Biochemist: The target is a BD-FAE-like domain-containing protein from Lactobacillus, and the binder is a nanobody, each numbered sequentially along the chain shown.
Target sequence: MLTAKVSGVVDFYGSVSVMREDSNPTTINHLQADSPEGMEMGHVDLRENSDLRRKLSVECNISKDTDIPPVLIIHGTKDRTVNTIGSTDLYLKLKECGKEASYILIKGADHDGGEFTSPAVLKELDAFIKHVLA
Starting nanobody: EVQLVESGGGLVQPGGSLRLSCAASGFTFRDYNMAWFRQAPGKEREFVAESFSEIIEKYGASVVGRFTMSRDDSKNTVYLQMNSLRAEDTAVYYCAARRKGGGARAPFYWGQGTLVTVSS

This is the structural model for those sequences.
């Protein structure tokens, strides 16, 4: 029987942070008001609203006291849509705060490719699921 | 007999680069995850990187963004490219191997280690 409590998180190439978008351009602007992230925050230019920019960026909202289950982050090294650096920053923050986290990089992968459901990735996902449900 | 033989260790200045190699034999290479660990004097062995295939890798927080692991299944060899080296990277680096699909409980086979010293 499933409970309401989350036992683990799997993050596939998530747009988890916009803190480094200024110096890491992508094929999609993530800061302007009509970007997906700007529209999500109410049609706001995130370059002009640092509070909302931080609220949108997951790593900015984690502390040692935050109750976070184990996290598996998976991202491609050549993702031109969602910067890999955002996932790197999230991983580093999780480890800094003493949280259980794993970070898998897929060499050469862009955004949302077939590599993310390859047998090798599925084996690692299965191992993670077994670990968090044990 | 499983053998893992590391090479390429040495003395390097801070900010420098070094490339380690590990030649593997005694098992079907493509069935194993290959990994690097390191042990600094007086410290416990620390995870550095793991390669699940020629394209899938995992990195420890202390090295992510600076170290790149690769494997060549045709040569039964793994590599560790270490860039932007710091004094804290000084350690004996160990090549390791464990069977794919065994998860965190699969035991590692270990190499003998190669020393990397980062010093002015």
């Amino acid at each position: 029987m499933l409970t309401a409590k989350v036992s683990g998180v799997v993050d596939f190439y998530g747009s988890v942070s916009v803190m480094r978008e200024d110096s890491n351009p992508t094929t999609i602007n993530h800061l302007q008001a009509d970007s997906p992230e700007g529209m999500e925050m109410g049609h706001v230019d995130l370059r002009e609203n640092s509070d909302l920019r931080r609220k949108l960026s997951v790593e900015c909202n984690i502390s040692k006291d935050t109750d976070i289950p184990p996290v598996l982050i998976i991202h491609g090294t050549k993702d031109r849509t969602v910067n890999t650096i955002g996932s790197t920053d999230l991983y580093l923050k999780l480890k800094e705060c003493g949280k259980e986290a794993s970070y898998i990089l897929i060499k050469g992968a862009d955004h949302d490719g077939g590599e993310f459901t390859s047998p090798a990735v599925l084996k690692e996902l299965d191992a993670f699921i077994k670990h968090v449900l044990a | 007999e499983v053998q893992l033989v590391e090479s390429g260790g040495g003395l390097v200045q801070p900010g420098g680069s070094l490339r380690l190699s590990c030649a593997a034999s005694g098992f079907t290479f493509r069935d194993y995850n290959m990994a690097w660990f390191r042990q600094a004097p007086g410290k416990e062995r620390e995870f550095v990187a793991e390669s699940f295939s020629e394209i899938i890798e995992k990195y420890g927080a202390s090295v992510v963004g600076r170290f790149t692991m690769s494997r060549d299944d045709s040569k039964n060899t793994v590599y560790l490219q270490m860039n932007s080296l710091r004094a804290e990277d000084t350690a004996v680096y160990y090549c390791a191997a464990r069977r794919k699909g065994g998860g965190a409980r699969a035991p590692f086979y270990w190499g003998q280690g190669t020393l990397v010293t980062v010093s002015s």
The structures and binding effects we discuss are all computed, and none should be read as a laboratory result. The first variant makes two swaps in CDR2, F52Y+E57W. One adds a hydroxyl to an aromatic ring, and the other trades an acid for a large aromatic. What happens?

Structural biologist: It is predicted to impair binding. Neither the template nor the variant is placed on the target with confidence, so there are no trustworthy contacts to explain the drop. The starting sequence stays the template.

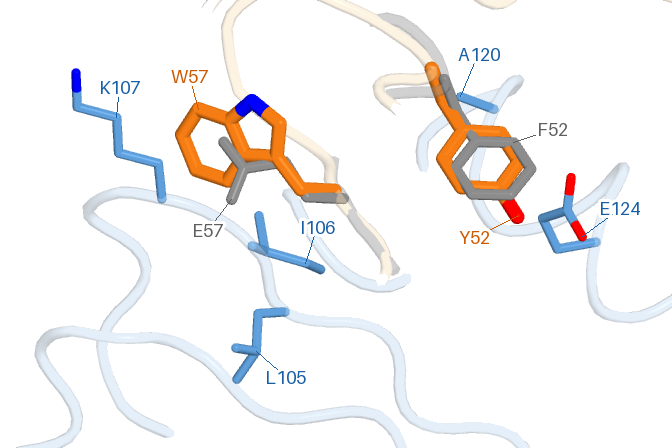
F52Y and E57W in close-up, with the old side chains gray, the new ones orange and target residues including L105, K107 and E124 blue. Each close-up shows one of several predicted models, with close polar atoms joined by dashes; the text follows the consensus of the predictions, so the two can differ.

Biochemist: Next is F52A+K58Y, also in CDR2. Position 52 shrinks to a methyl group, and position 58 swaps a positive charge for an aromatic ring.

Structural biologist: This pair is predicted to impair binding too. The placement is again uncertain, so I can't say which swap matters more. The template is unchanged.

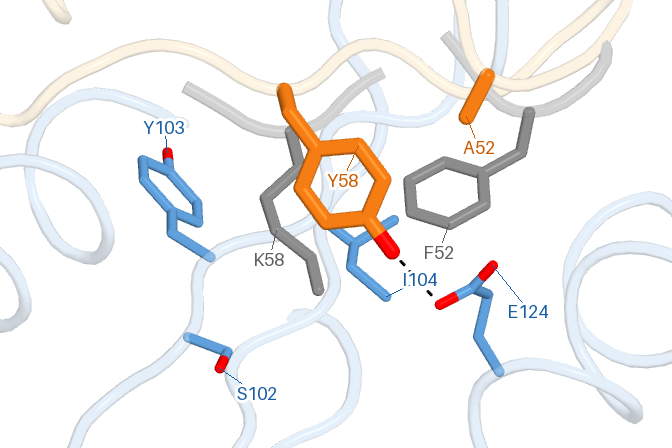
F52A and K58Y in close-up, with the target's S102, Y103, I104 and E124.

Biochemist: What about I56Y+K58I? An aromatic replaces an aliphatic at 56, and an aliphatic replaces the lysine at 58.

Structural biologist: Binding is predicted to be impaired once more, still without a dependable placement to read contacts from. Neither swap is kept.

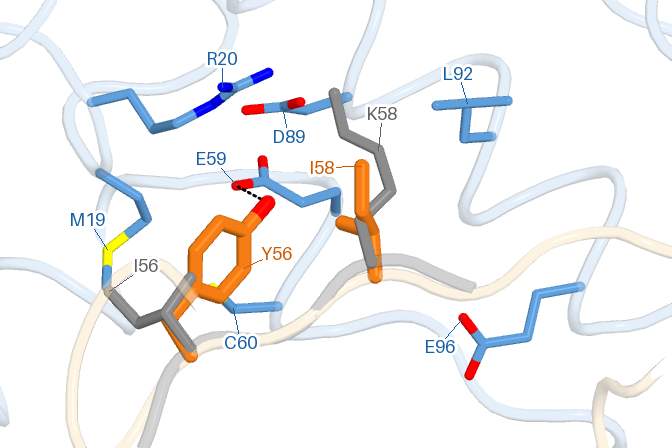
I56Y and K58I in close-up, the old binder laid onto the new pose, with target residues including M19, E59 and L92.

Biochemist: And E57R+K58L? That reverses the charge at 57 and removes it at 58.

Structural biologist: The variant is predicted to impair binding, and the model gives no contacts that would say why. The starting sequence remains the template.

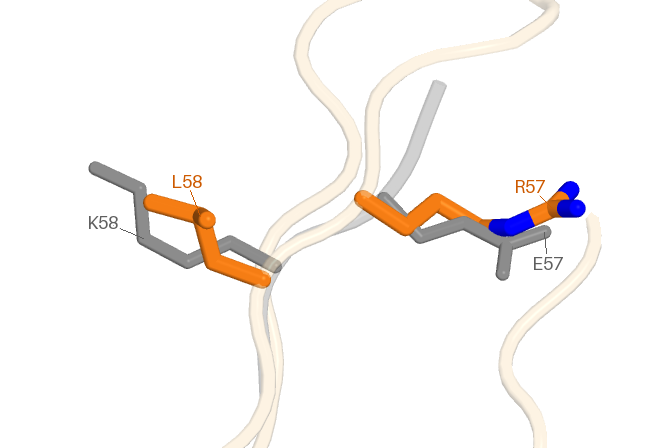
E57R and K58L in close-up, with no target residue near enough to be drawn.

Biochemist: Now F52M+I55D. A flexible, greasy methionine replaces the ring at 52, and an acid replaces the isoleucine at 55.

Structural biologist: This variant is predicted to improve binding, and it becomes the template. CDR2 now has a modelled place on the target. M52 lies against the target's I104, on a strand, and E124, on a helix. D55 forms a backbone-to-backbone hydrogen bond with the target's K107. Methionine's greasy side chain probably suits I104, but the swaps came together, so neither can be given the credit.

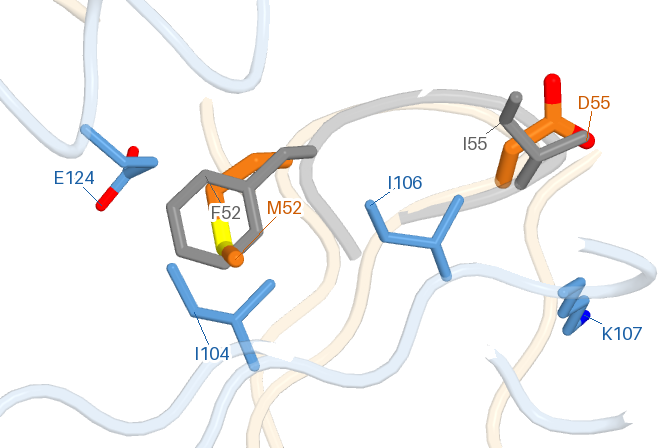
F52M and I55D in close-up, with the target's I104, I106, K107 and E124.

Biochemist: With M52 and D55 in place, consider a single swap, I56L. The side chain keeps its size and greasiness but branches at a different point. I56 rests on the target's I106, A120 and V121.

Structural biologist: I56L alone is predicted to improve binding, so L56 joins the template. It keeps those three neighbors and adds the target's I104, and nearby A61 of the binder gains a backbone hydrogen bond to the target's Y91. The likely reason is fuller greasy contact with a greasy patch.

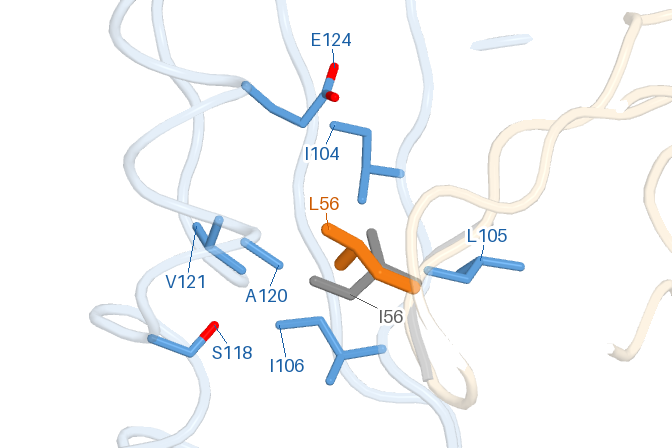
I56L in close-up, with target residues including I104, I106, A120 and V121.

Biochemist: Then D55E+Y59F. The acid gets longer, and the tyrosine loses its hydroxyl.

Structural biologist: Predicted binding is about the same, and the template stays put. E55 keeps the backbone bond with the target's K107. F59 keeps its backbone bond to the target's Y91 and its packing against L105. That suggests the tyrosine's hydroxyl does little here.

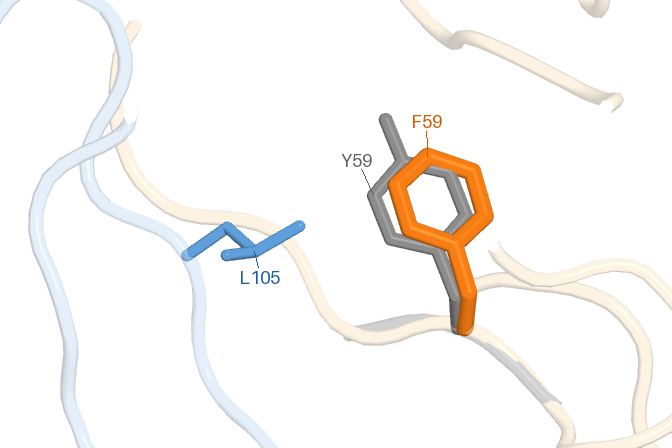
Y59F in close-up, with the target's L105.

Biochemist: M52S+L56P changes two residues that touch the target. Serine is small and polar, and proline is rigid.

Structural biologist: It is predicted to impair binding severely. The confident placement is gone, along with the modelled contacts of M52 and L56 on the target's I104, I106, A120, V121 and E124. Losing greasy surface at both positions is a plausible cause, though the pair can't be split. The template keeps M52 and L56.

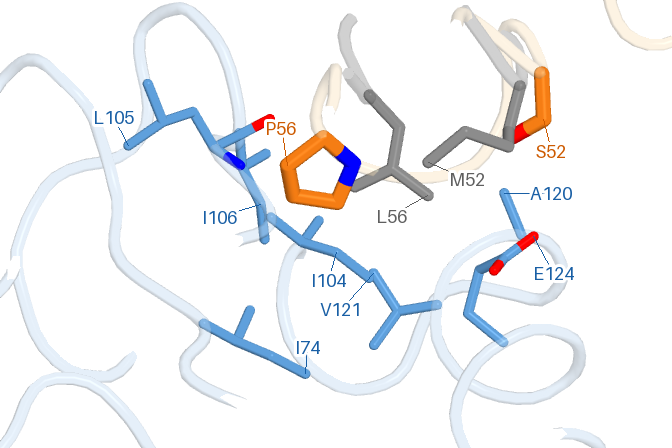
M52S and L56P in close-up, the variant laid onto the earlier design's pose, with target residues including I104, I106, A120 and V121.

Biochemist: Next, E57V+K58R. In the template, E57 has a salt bridge with the target's K107, and K58 has one with the target's E124. The first swap gives up a charge, while the second keeps one.

Structural biologist: The variant is predicted to improve binding and becomes the template, even though the salt bridge to K107 is lost. V57 keeps its backbone bond with the target's L105. R58 keeps the salt bridge with E124 and the packing on I104, and adds a hydrogen bond to S102. Arginine's extra hydrogen-bonding capacity may help, but the contacts don't show what valine contributes.

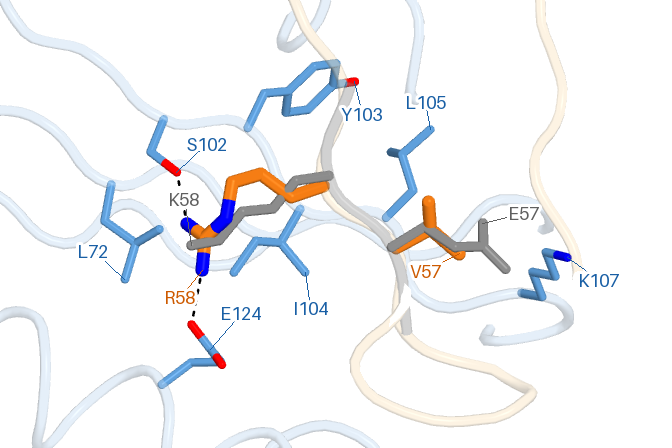
E57V and K58R in close-up, with target residues including S102, I104, K107 and E124.

Biochemist: N33S+R58H reaches into CDR1 as well. N33 only grazes the target's E124, and histidine is shorter than arginine and less reliably charged.

Structural biologist: Binding is predicted to be impaired severely. H58 leans on the target's Y103 instead, losing the salt bridge with E124, the bond to S102 and the packing on I104. The lost charge pairing is the likelier cause, given how little N33 touches, but this variant doesn't prove it. R58 and N33 stay.

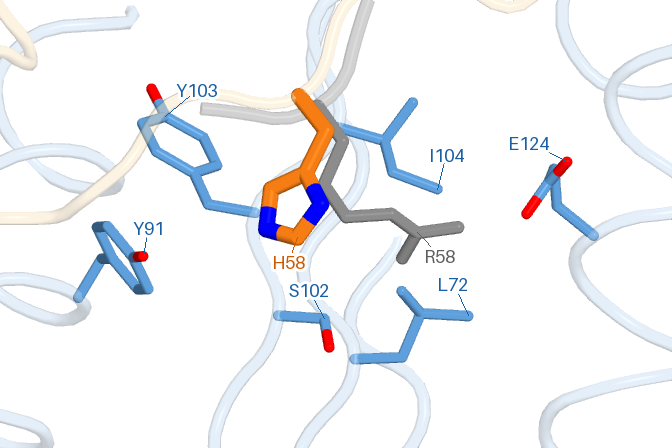
R58H in close-up, with target residues including S102, Y103, I104 and E124.

Biochemist: How about E54T+G102D, one swap in CDR2 and one in CDR3? E54 makes only slight contact with the target's K107, and G102 has no steady contact.

Structural biologist: Little changes in predicted binding, and the template stands. T54 touches K107 as lightly as before, and D102 still reaches nothing. Both positions seem to sit at the margin of the interface.

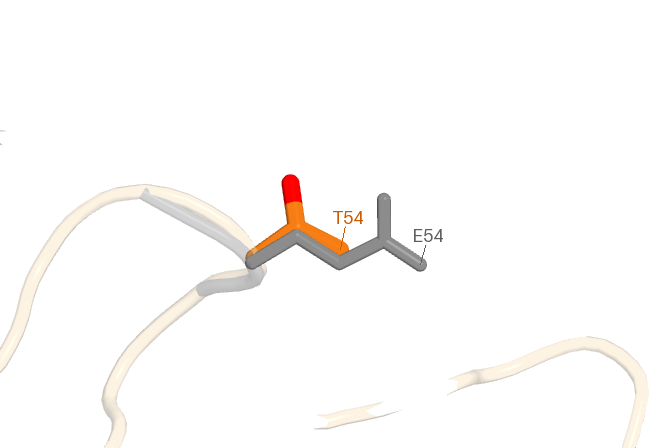
E54T in close-up, with no target residue near enough to be drawn.

Biochemist: M52A+Y59F trims the methionine to a methyl group and removes the tyrosine's hydroxyl again.

Structural biologist: This one is predicted to impair binding, so the template is kept. A52 loses the packing on the target's I104 and only grazes E124. Around it, L56 lets go of I104, R58 loses its bond to S102, and position 59 loses its backbone bond with Y103. Alanine is probably too small to cover I104, though the swaps weren't separated.

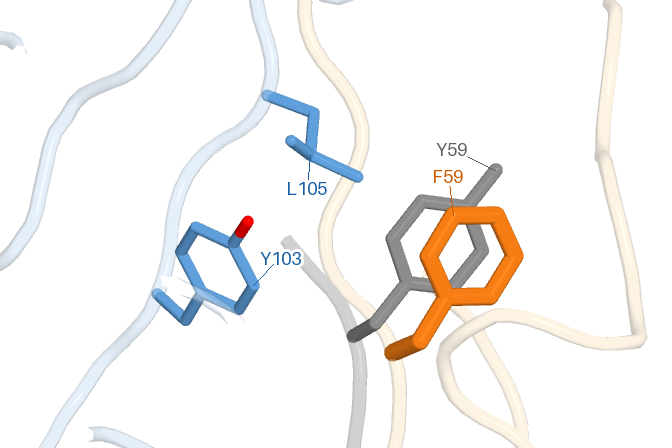
Y59F in close-up, with the target's Y103 and L105.

Biochemist: N33W+S53D puts a large aromatic in CDR1 and an acid in CDR2, where S53 lightly touches the target's A120.

Structural biologist: It is predicted to impair binding severely. W33 finds no steady contact, D53 touches A120 no more than serine did, and M69 in the binder's framework loses its backbone bond to the target's K107. Those changes look too small to explain so large a drop. Neither swap is adopted.

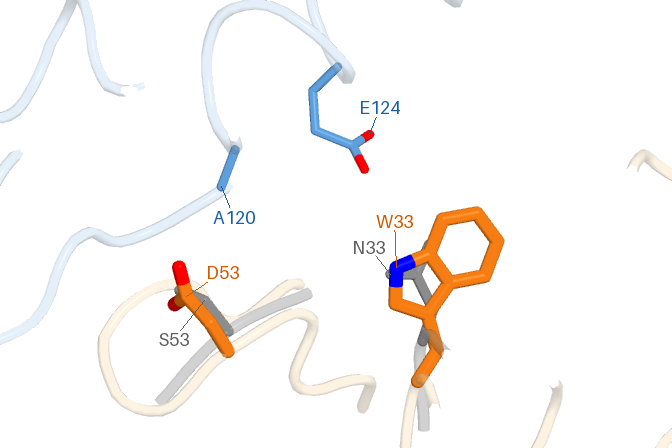
N33W and S53D in close-up, with the target's A120 and E124.

Biochemist: Y59A, on its own, removes the whole ring that packs on the target's L105.

Structural biologist: Predicted binding holds about level, and the template keeps Y59. The ring's packing disappears, but both backbone bonds, to the target's Y91 and Y103, remain. The backbone therefore seems to matter more than the side chain here.

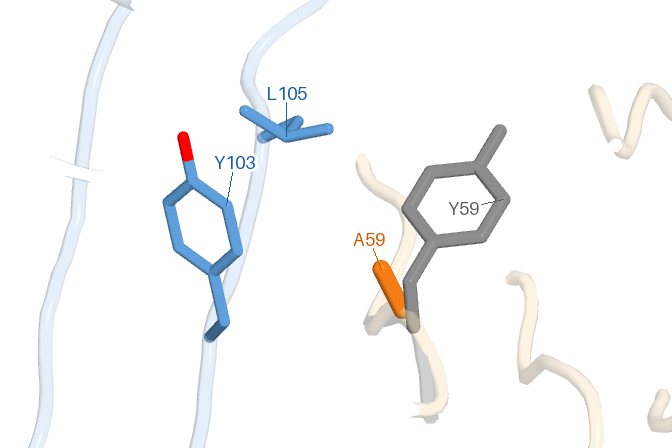
Y59A in close-up, with the target's Y103 and L105.

Biochemist: S53W+D55W installs two large aromatics in CDR2.

Structural biologist: There is no real change in predicted binding, so neither is carried forward. W53 packs on the target's A120, and W55 packs on I106 and A120 while keeping the backbone bond with K107. The contacts don't explain why this added packing brings no gain.

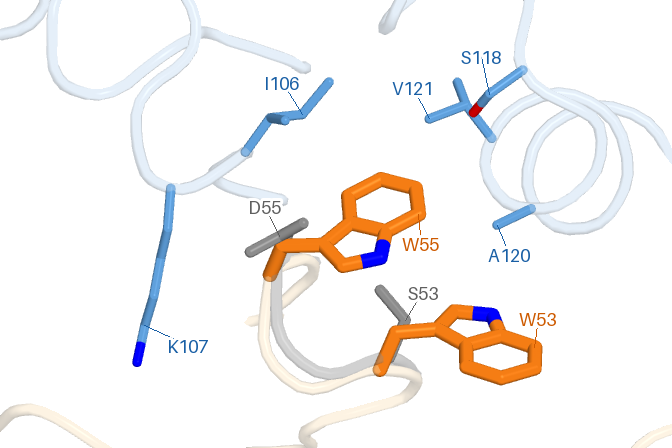
S53W and D55W in close-up, with target residues including I106, K107, A120 and V121.

Biochemist: L56I+V57E returns both positions to their starting residues, leaving M52, D55 and R58 in place.

Structural biologist: The variant is predicted to impair binding severely, and the template is retained. E57 regains its salt bridge with the target's K107, but I56 loses I104 and I106, and R58 loses its bond to S102. Reduced greasy contact at 56 probably contributes, and the regained salt bridge clearly doesn't make up for the losses.

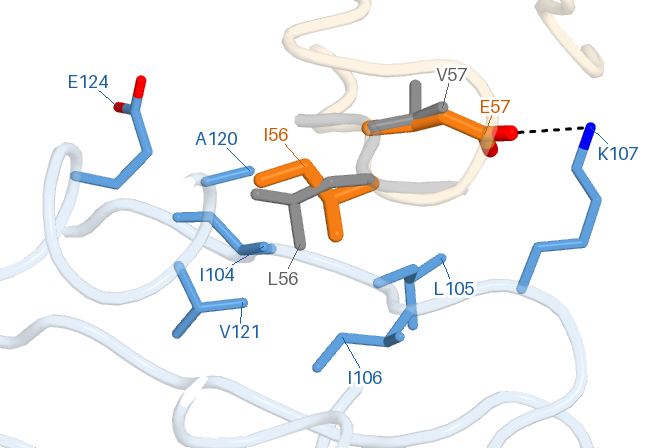
L56I and V57E in close-up, with target residues including I104, I106, K107 and V121.

Biochemist: R58I stands alone, replacing a long, charged side chain with a greasy one.

Structural biologist: That single swap is predicted to impair binding severely, and the confident placement is lost with it. Isoleucine can't form a salt bridge with the target's E124 or a side-chain hydrogen bond to S102, which is the probable reason. R58 stays.

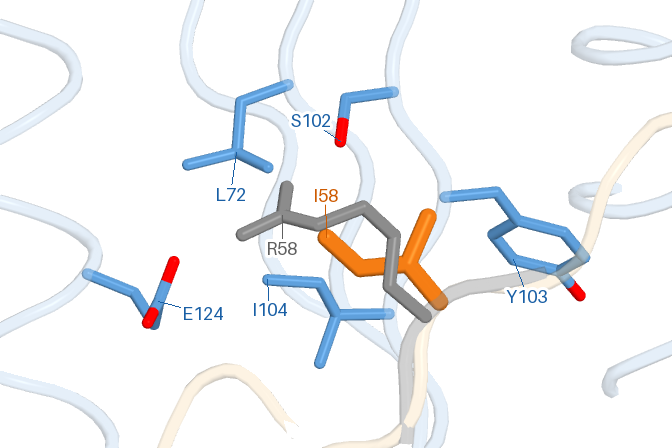
R58I in close-up, the variant laid onto the earlier design's pose, with target residues including S102, I104 and E124.

Biochemist: S53T+G102F adds a methyl group in CDR2 and an aromatic ring in CDR3.

Structural biologist: Predicted binding is essentially unchanged. T53 still just grazes the target's A120, and F102 makes no steady contact, which fits two positions that carry little of the interface. The template is not replaced.

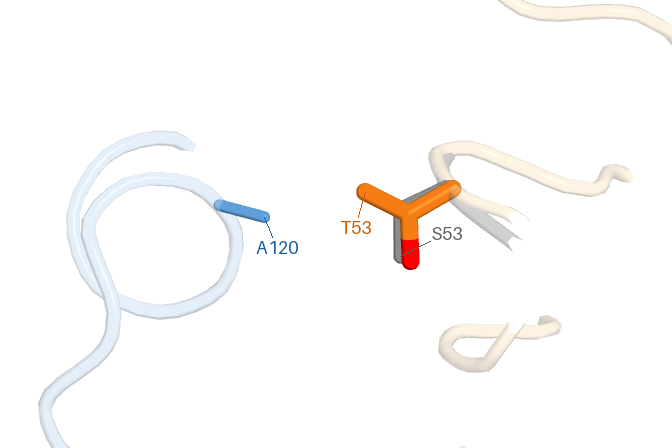
S53T in close-up, with the target's A120.

Biochemist: Which design finishes best overall?

Structural biologist: The one carrying F52M+I55D+I56L+E57V+K58R. It is predicted to improve binding greatly over the starting nanobody, with moderate confidence in the modelled interface.
Final nanobody: EVQLVESGGGLVQPGGSLRLSCAASGFTFRDYNMAWFRQAPGKEREFVAESMSEDLVRYGASVVGRFTMSRDDSKNTVYLQMNSLRAEDTAVYYCAARRKGGGARAPFYWGQGTLVTVSS

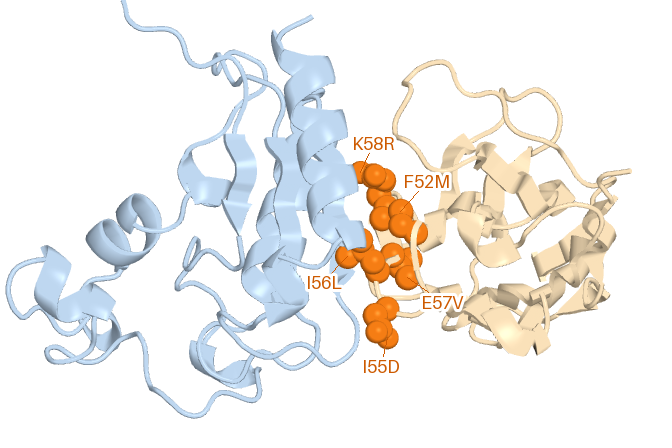
The whole final complex, with the target pale blue, the binder pale orange and the side chains that differ from the start as orange spheres.

Biochemist: So what does this target want from a binder?

Structural biologist: The predictions favor a CDR2 that sets greasy side chains on the target's I104, I106, A120 and V121, and a positive charge beside E124. Position 58 has the clearest case. Arginine is favored, and isoleucine alone is enough to undo the predicted gain. Position 56 favors leucine, which beat isoleucine in a direct swap. Position 52 appears to want methionine, since serine and alanine both did worse, though always alongside another swap.

Biochemist: And the other positions?

Structural biologist: At 57, valine belongs to the best design, while tryptophan, arginine and a return to glutamate all came in losing pairs, so that preference is tentative. Positions 55 and 59 seem to work mainly through their backbones. Glutamate or tryptophan at 55, and alanine at 59, left predicted binding about level. Positions 53, 54 and 102 offer little leverage, although S53D appeared in a poor pair with N33W. The predictions advise against losing the positive charge at 58, shrinking 52, or putting proline at 56. They also warn against counting contacts alone: a salt bridge to K107 and extra tryptophan packing both failed to help.